# Designing a nanobody against an acidic face of acyl carrier protein

A surface that mixes carboxylates with exposed hydrophobic side chains poses an awkward chemical problem: a binder has to cover the nonpolar groups without stripping water from nearby charges and leaving them unpaired. The target here, a bacterial acyl carrier protein, presented such a surface to a nanobody (VHH). All structures and changes in binding described below were computed, and none was measured.

Target sequence: MSRDEILAKVRDILVDQLGVDANAVTLEASFQDDLNADSLDLVELIMELEDQFGVKITDEEAQTLSTVGAAVDFIAARV

Starting nanobody sequence: QVQLVESGGGSVQAGGSLRLSCAASGNIDSIYWMGWFRQGPGKEREGVASILPARGRAYYTDSVKGRFTISQDNAKNTIYLQMNSLKPEDTAMYFCAGLVTLTTYPFDEDLYDYWGRGTQVTVSS

Folding the sequences together gives this model.
């Protein structure tokens, strides 16, 4: 799965779960600072990423995924 | 402290349905996850379904997806497990559990702080 395909799926998840503008979902965007995700949003996001991509993300790994780009890179390395 | 009381267990034939209830009382505002676990004869306890009460978002293990539905009634502080298309493999003691830590592992039984006494579900072939 390409990085562009992963980003497109991640963007769709974020628009659906957070109600953000698709244009705000850039690789540099911070989930908390730029997309206004709270702690519950982050848990739901991580679990949705696990479900849609078939990956496992530990709580420790999840703490390192602060931006959209970090999440895309994490997924790309494991799919 | 939190108390969890399950009900609704019983015996049904394969293909049947049951609805379990779990009434929560006490300091329930501290709970991030509510979940159902089950333990079949000679098996380890396993996760079934979990819900974030603040969001109503539900999650399922693969073995029950499409057949079981977890839901909640916040006015009654109760969660439910609707079990459809039951199989003999679903025979187990079903436990309600509550977790006060926010985690992405809602099916890890070792993390759960509060447990009900369980309700038996028996599915005959």
């Amino acid at each position: 799965m390409s990085r562009d395909e992963i980003l497109a799926k991640v963007r769709d998840i974020l628009v659906d779960q957070l109600g953000v503008d698709a244009n705000a979902v850039t690789l540099e965007a911070s989930f908390q600072d730029d997309l206004n995700a709270d702690s519950l949003d982050l848990v739901e996001l991580i679990m949705e990423l696990e479900d849609q991509f078939g990956v496992k993300i530990t709580d420790e790994e999840a703490q390192t995924l602060s931006t959209v780009g970090a999440a895309v890179d994490f997924i790309a390395a494991r799919v | 402290q939190v108390q969890l009381v399950e009900s609704g267990g019983g015996s049904v034939q394969a293909g049947g349905s049951l609805r379990l209830s779990c009434a929560a009382s006490g300091n329930i505002d501290s709970i991030y996850w509510m979940g159902w676990f089950r333990q079949g004869p000679g098996k380890e306890r396993e996760g079934v379904a979990s819900i974030l009460p603040a969001r109503g978002r539900a999650y399922y293990t693969d073995s029950v997806k499409g057949r079981f539905t977890i839901s909640q009634d916040n006015a009654k502080n109760t969660i439910y497990l609707q079990m459809n298309s039951l199989k003999p493999e679903d025979t187990a003691m079903y436990f309600c559990a509550g977790l006060v830590t926010l985690t992405t592992y809602p099916f890890d039984e070792d993390l759960y702080d509060y447990w009900g006494r369980g309700t038996q579900v028996t599915v005959s072939s």

Residues were numbered sequentially along each chain, without an antibody numbering scheme. A script chose the mutations and made each variant from the template, meaning the best design up to that point.

## The starting interface

In the nanobody's CDR2, R55 formed salt bridges with target D38, D41 and E44, R57 paired with target E48, and L52 rested against target E44. Binder W33, Y59 and P106 gathered around target M47, while framework K65 paired with target D51. In CDR3, L102 covered target S39, L40 and V43, and binder T103, T104 and Y105 made hydrogen bonds along the target's T58–D59 segment.

## Along the target helix

The first variant, R55I with Y59L, was expected to be a weaker binder than the starting design. Isoleucine could not replace the salt bridges from R55 to the target's acidic cluster, and leucine removed the aromatic ring that lay against target M47. No reliable pose emerged, so the new contacts were unknown and either loss could have mattered.

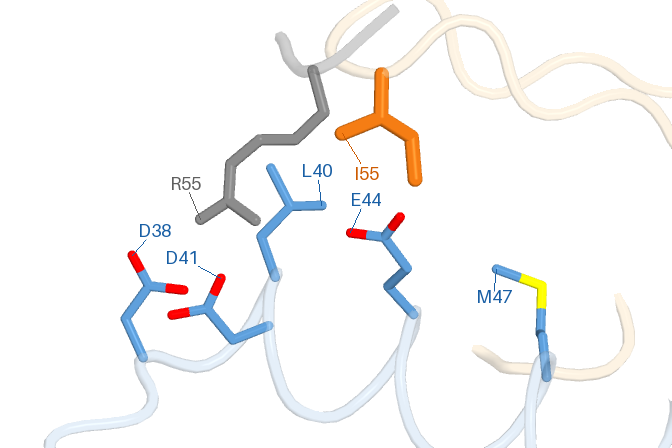
The R55I site near target D38, L40, D41, E44 and M47, with the old side chain in gray, the new one in orange and target residues in blue. Throughout, dashed lines are the polar contacts of just the one model drawn; only those that persist from model to model count as bonds in the text.

Combining Y59F with L102I was expected to reduce affinity. Phenylalanine retained the ring that had met target M47, while isoleucine moved the branch point of the side chain that had covered target S39, L40 and V43. Although both changes were conservative, the complex could not be modelled with confidence, and their effects could not be separated.

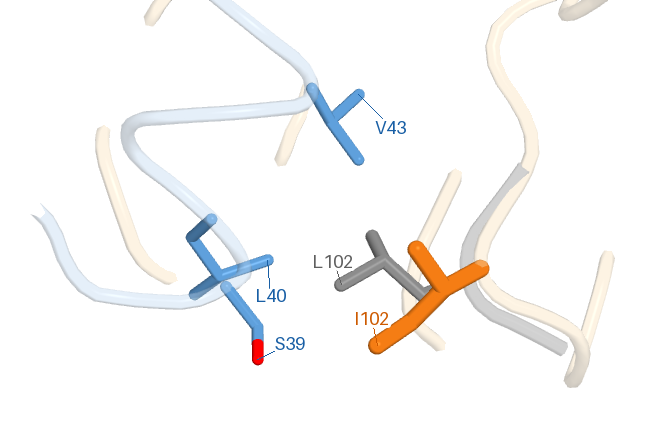
L102I beside target S39, L40 and V43.

L102M and Y105P together gave what was expected to be a weaker binder. Methionine put a longer, more flexible chain where leucine had met target L40 and V43. Proline removed the tyrosine that had hydrogen-bonded to the backbone of target T58, and it may also have constrained CDR3 unfavorably. The variant's placement on the target was uncertain.

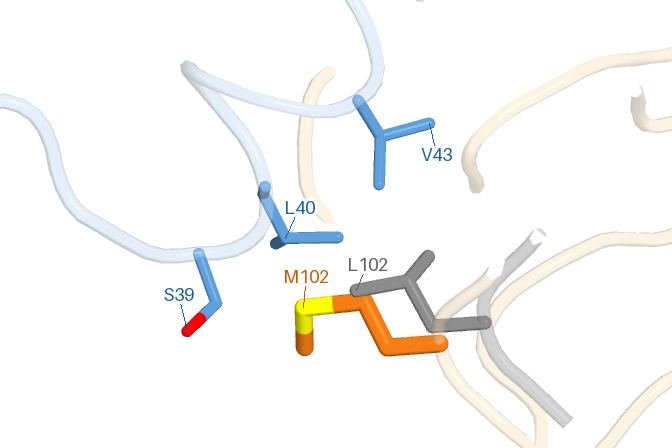
L102M with target S39, L40 and V43.

For L102Y with P106R, the expectation was reduced affinity. Both mutations replaced compact nonpolar contacts: a bulky phenol took leucine's place by target L40 and V43, and a long, charged chain replaced the proline against target M47. Poorer fit was a plausible cause, though no dependable structure was available to show it.

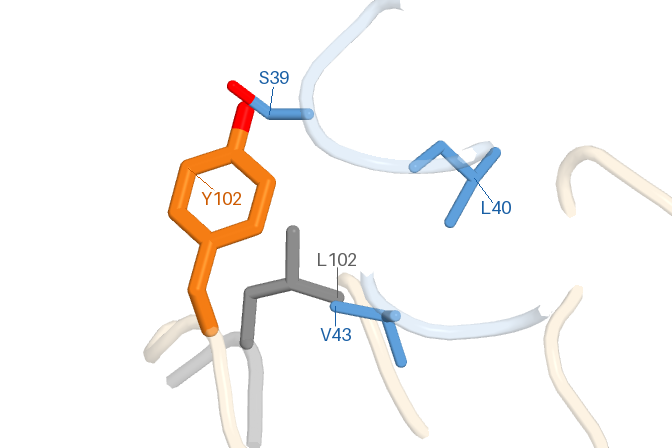
L102Y alongside target S39, L40 and V43.

## The edge around target T58 and D59

T104S with Y105F was expected to leave affinity about the same, and the template was retained. Binder S104 kept the hydrogen bonds to target D59 and the contact with I46, but lacked threonine's methyl group and no longer reached V43. Binder F105 lost the hydrogen bond to the target T58 backbone and lay against I57, T58 and D59. The lost contacts were apparently minor, or were offset by the new ones.

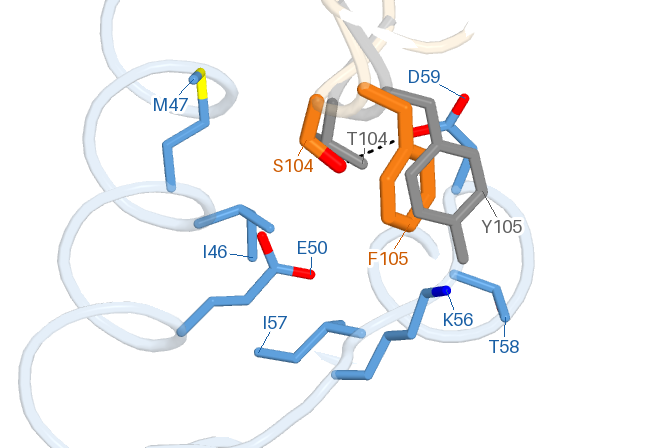
T104S and Y105F among target residues including I46, I57, T58 and D59.

The variant carrying L52Q and T103N was expected to bind more weakly. Binder L52 had offered a nonpolar surface to the side chain of target E44, and T103 had hydrogen-bonded to target D59. Amides can form hydrogen bonds, but they are costly to bury unless a partner sits in the right place. With the pose unresolved, that explanation remained a conjecture.

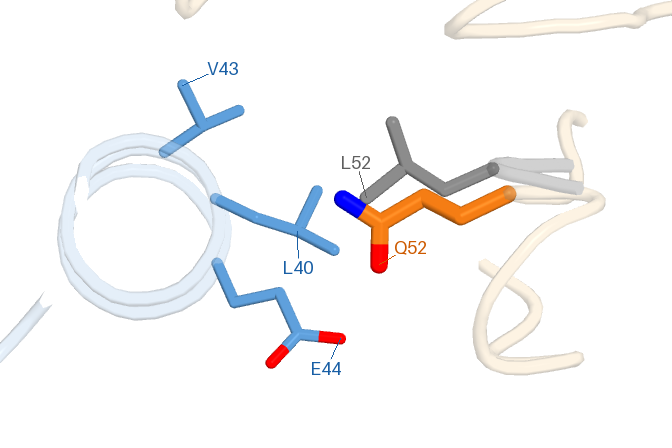
L52Q near target L40, V43 and E44.

V100E with Y105G was expected to enhance affinity, and this variant became the template. Binder position 100 had no persistent target contact before or after. Glycine gave up the tyrosine's contacts with target T58 and only grazed D59, but neighboring binder T104 gained a hydrogen bond to the backbone of target I57. A small, flexible residue may have let the loop settle more closely, although an indirect effect of E100 could not be excluded.

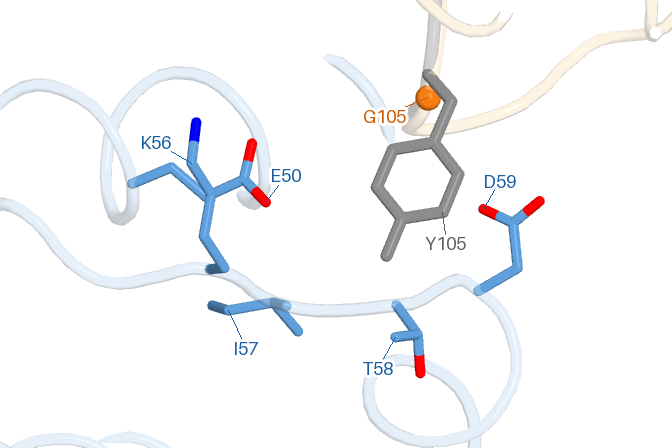
Y105G beside target E50, K56, I57, T58 and D59.

## CDR2 and the acidic cluster

Introducing R55E and T103A was expected to reduce affinity sharply relative to the new template. Glutamate reversed the charge at a position that had paired with target D38, D41 and E44, probably turning attraction into repulsion. Alanine also removed the hydroxyl from a residue that had hydrogen-bonded to target D59. No trustworthy bound arrangement was found.

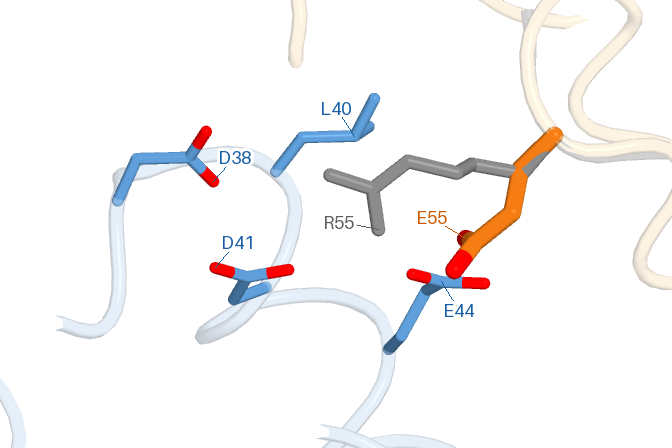
R55E, with the variant laid onto the earlier design's pose, near target D38, L40, D41 and E44.

With R55P and Y59K, the nanobody was expected to be a far weaker binder. Proline could not form arginine's salt bridges and may have distorted CDR2, while lysine put a charge where a ring had met target M47. The pose was uncertain, but net charge was unchanged, which suggested that overall charge alone did not govern the result.

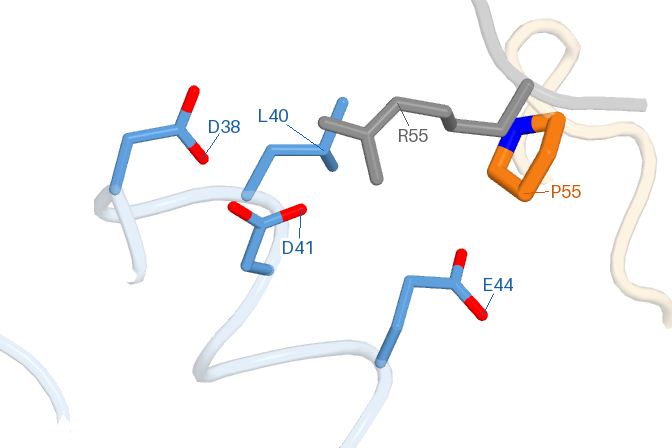
R55P with target D38, L40, D41 and E44.

A large loss of affinity was expected from L52F with R55N. Asparagine was too short and lacked the charge to reproduce arginine's pairing with the acidic cluster. Phenylalanine may have crowded the space where leucine had rested on target E44. The modelling did not settle where either new side chain lay.

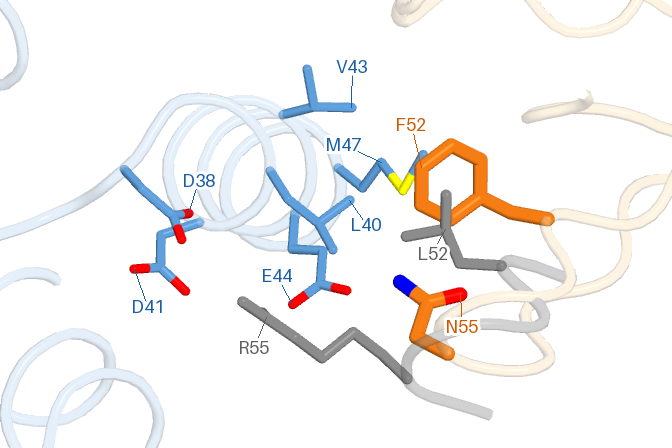
R55N and L52F near target D38, L40, D41, V43, E44 and M47.

The double methionine variant, R55M with Y59M, was expected to bind much more weakly. Methionine could in principle mimic the aliphatic stem that R55 had laid against target L40 and E44, but not its charge. The ring against target M47 was lost as well. Although the new contacts could not be established, flexible nonpolar chains appeared insufficient for this pair of positions.

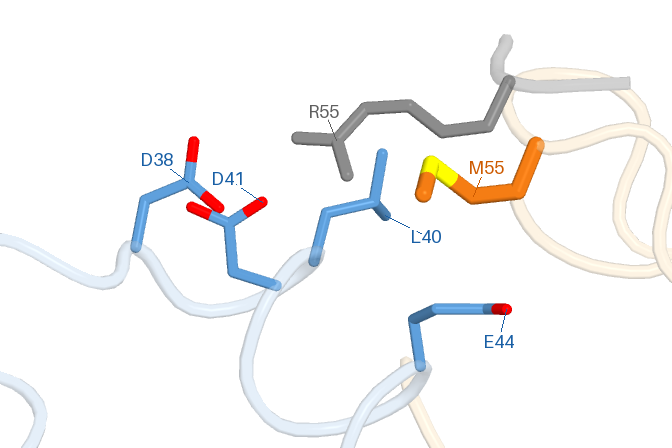
R55M beside target D38, L40, D41 and E44.

L52M plus T103E was expected to reduce affinity greatly. Methionine altered the shape of the side chain next to target E44, and glutamate placed a carboxylate where threonine had hydrogen-bonded to target D59. Repulsion from D59 was a reasonable inference, but there was no reliable pose and neither mutation was tested alone.

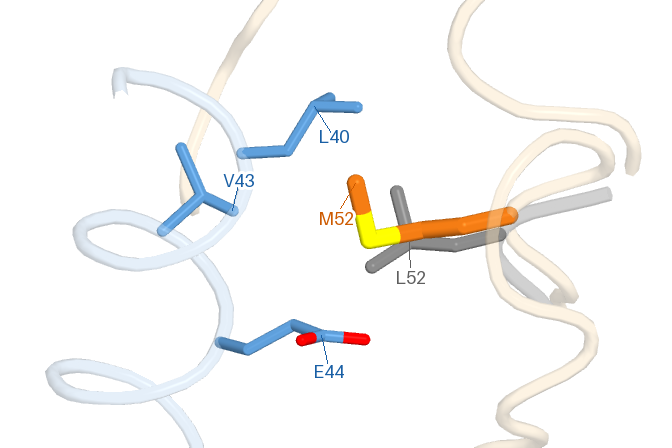
L52M alongside target L40, V43 and E44.

## CDR3 and the interface periphery

T101L with E109P produced what was expected to be a stronger binder, and both mutations were carried forward. Neither CDR3 position touched the target consistently, before or after, so the contacts did not explain the gain. A change in the loop's internal packing or stiffness was one possibility.

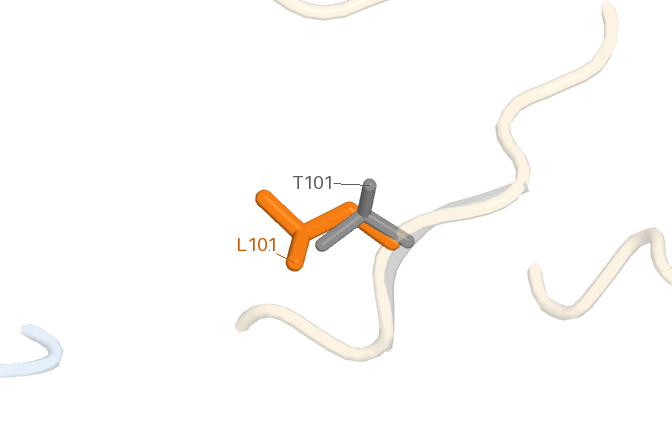
T101L, with no target residue close enough to be drawn.

Pairing L102T with G105Y was expected to reduce affinity substantially. The shorter, more polar threonine only brushed target S39, L40 and V43, which leucine had covered. The restored tyrosine lay against target T58 without its original hydrogen bond, and binder Y32 gained contact with target L40. Lost hydrophobic coverage probably contributed, though reversing the earlier glycine mutation may also have been costly.

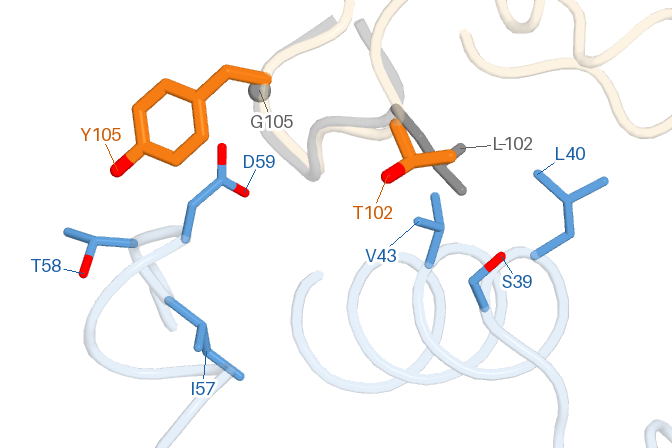
L102T and G105Y with target S39, L40, V43, I57, T58 and D59.

No appreciable change in affinity was expected from I28T with D110E, and neither was kept. Binder position 28 in CDR1 and position 110 in CDR3 made no lasting contact with the target in either form, consistent with the neutral result.

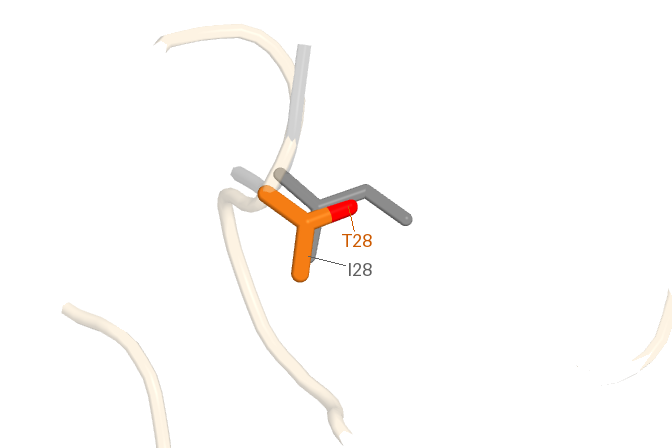
I28T, with no target residue near enough to appear.

## The helix face from target L40 to E48

The variant with P53V and Y59F was expected to be a stronger binder and replaced the template. Binder F59 lay against target M47 as tyrosine had, and position 53 had no steady contact with the target either way, so the contacts offered no clear explanation. Removing proline may have relaxed CDR2, or a less polar ring may have suited methionine. The earlier setback with Y59F could thus have reflected its partner, L102I, or the different template.

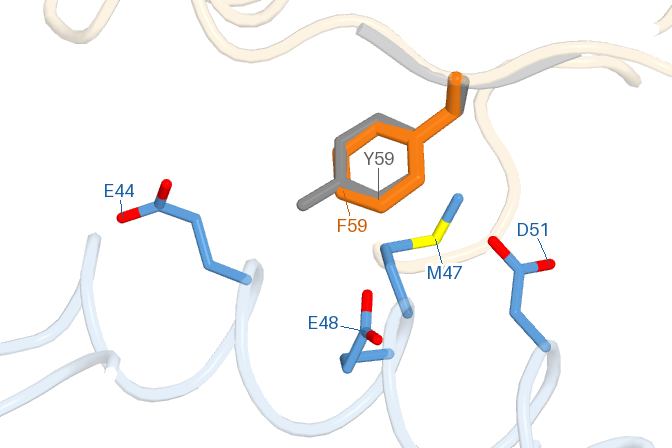
Y59F near target E44, M47, E48 and D51.

L102T combined with T103F was expected to weaken binding severely. Threonine offered less nonpolar surface than leucine had presented to target L40 and V43, and phenylalanine had no hydroxyl for target D59. The complex could not be placed confidently. Both variants containing L102T fared much worse than their templates, though each carried a second mutation.

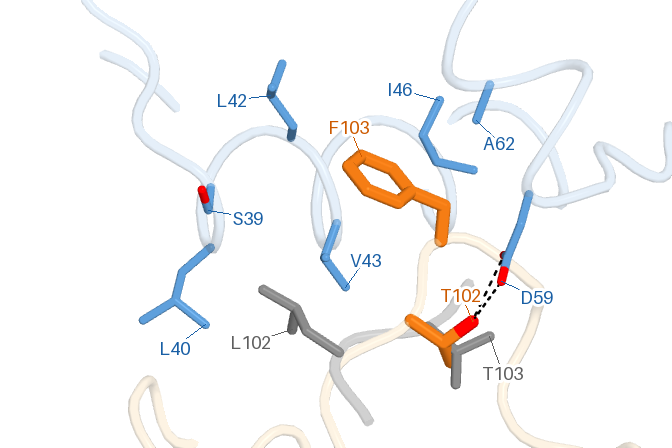
T103F and L102T among target residues including S39, L40, V43 and D59.

R55K with R57S was expected to enhance affinity, and both mutations were adopted. Binder K55 lost the salt bridge to target D38 but kept those to D41 and E44, and still lay against L40 and E44. Binder R57, which in this template paired with target E44 and E48, gave way to a serine that touched and hydrogen-bonded to E44. Unlike the other replacements at position 55, lysine preserved the positive charge. The smaller pair may have fitted around target E44 with less crowding, despite the lost salt bridges.

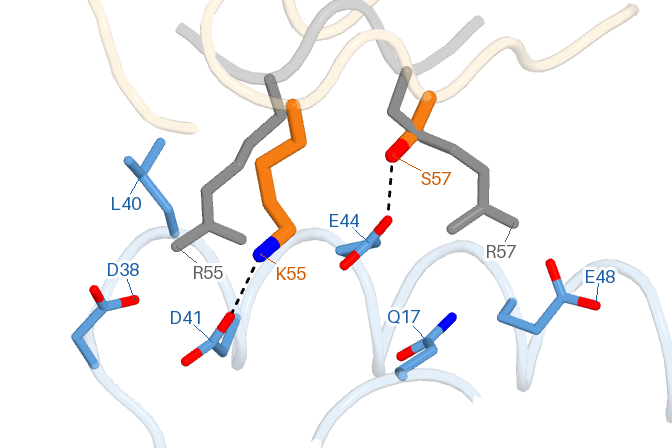
R55K and R57S with target residues including D38, L40, D41, E44 and E48.

## The whole complex

The best design overall carried P53V, R55K, R57S, Y59F, V100E, T101L, Y105G and E109P. It was expected to be a far stronger binder than the starting nanobody, and its interface was modelled with confidence.

Final nanobody sequence: QVQLVESGGGSVQAGGSLRLSCAASGNIDSIYWMGWFRQGPGKEREGVASILVAKGSAFYTDSVKGRFTISQDNAKNTIYLQMNSLKPEDTAMYFCAGLELLTTGPFDPDLYDYWGRGTQVTVSS

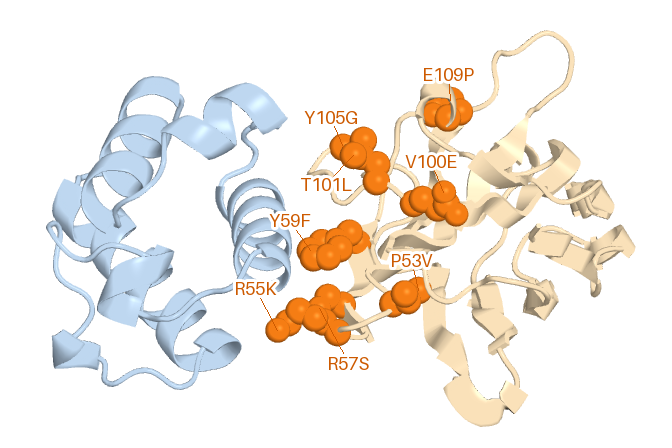
The whole final complex, with the target in pale blue, the binder in pale orange and side chains that differ from the start as orange spheres.

## What this target wants from a binder

The predictions favored a long, positively charged side chain at binder position 55, facing target D41 and E44, while serine sufficed at 57 alongside K55. Framework K65 kept its salt bridge with target D51 but was never varied.

For the hydrophobic patch, they favored leucine at binder positions 52 and 102, covering target L40 and V43 between them, and an aromatic ring at 59 joining W33 and P106 around target M47. At the edge, they favored small hydroxyl-bearing residues at binder 103 and 104 for hydrogen bonds to target D59. Glycine at 105 accompanied an added bond from binder T104 to the target I57 backbone.

The predictions argued against removing or reversing the charge at binder 55, replacing either leucine, or giving up threonine at 103. Because every mutation came with a partner, these preferences rested on recurring patterns and did not establish the effect of any single residue.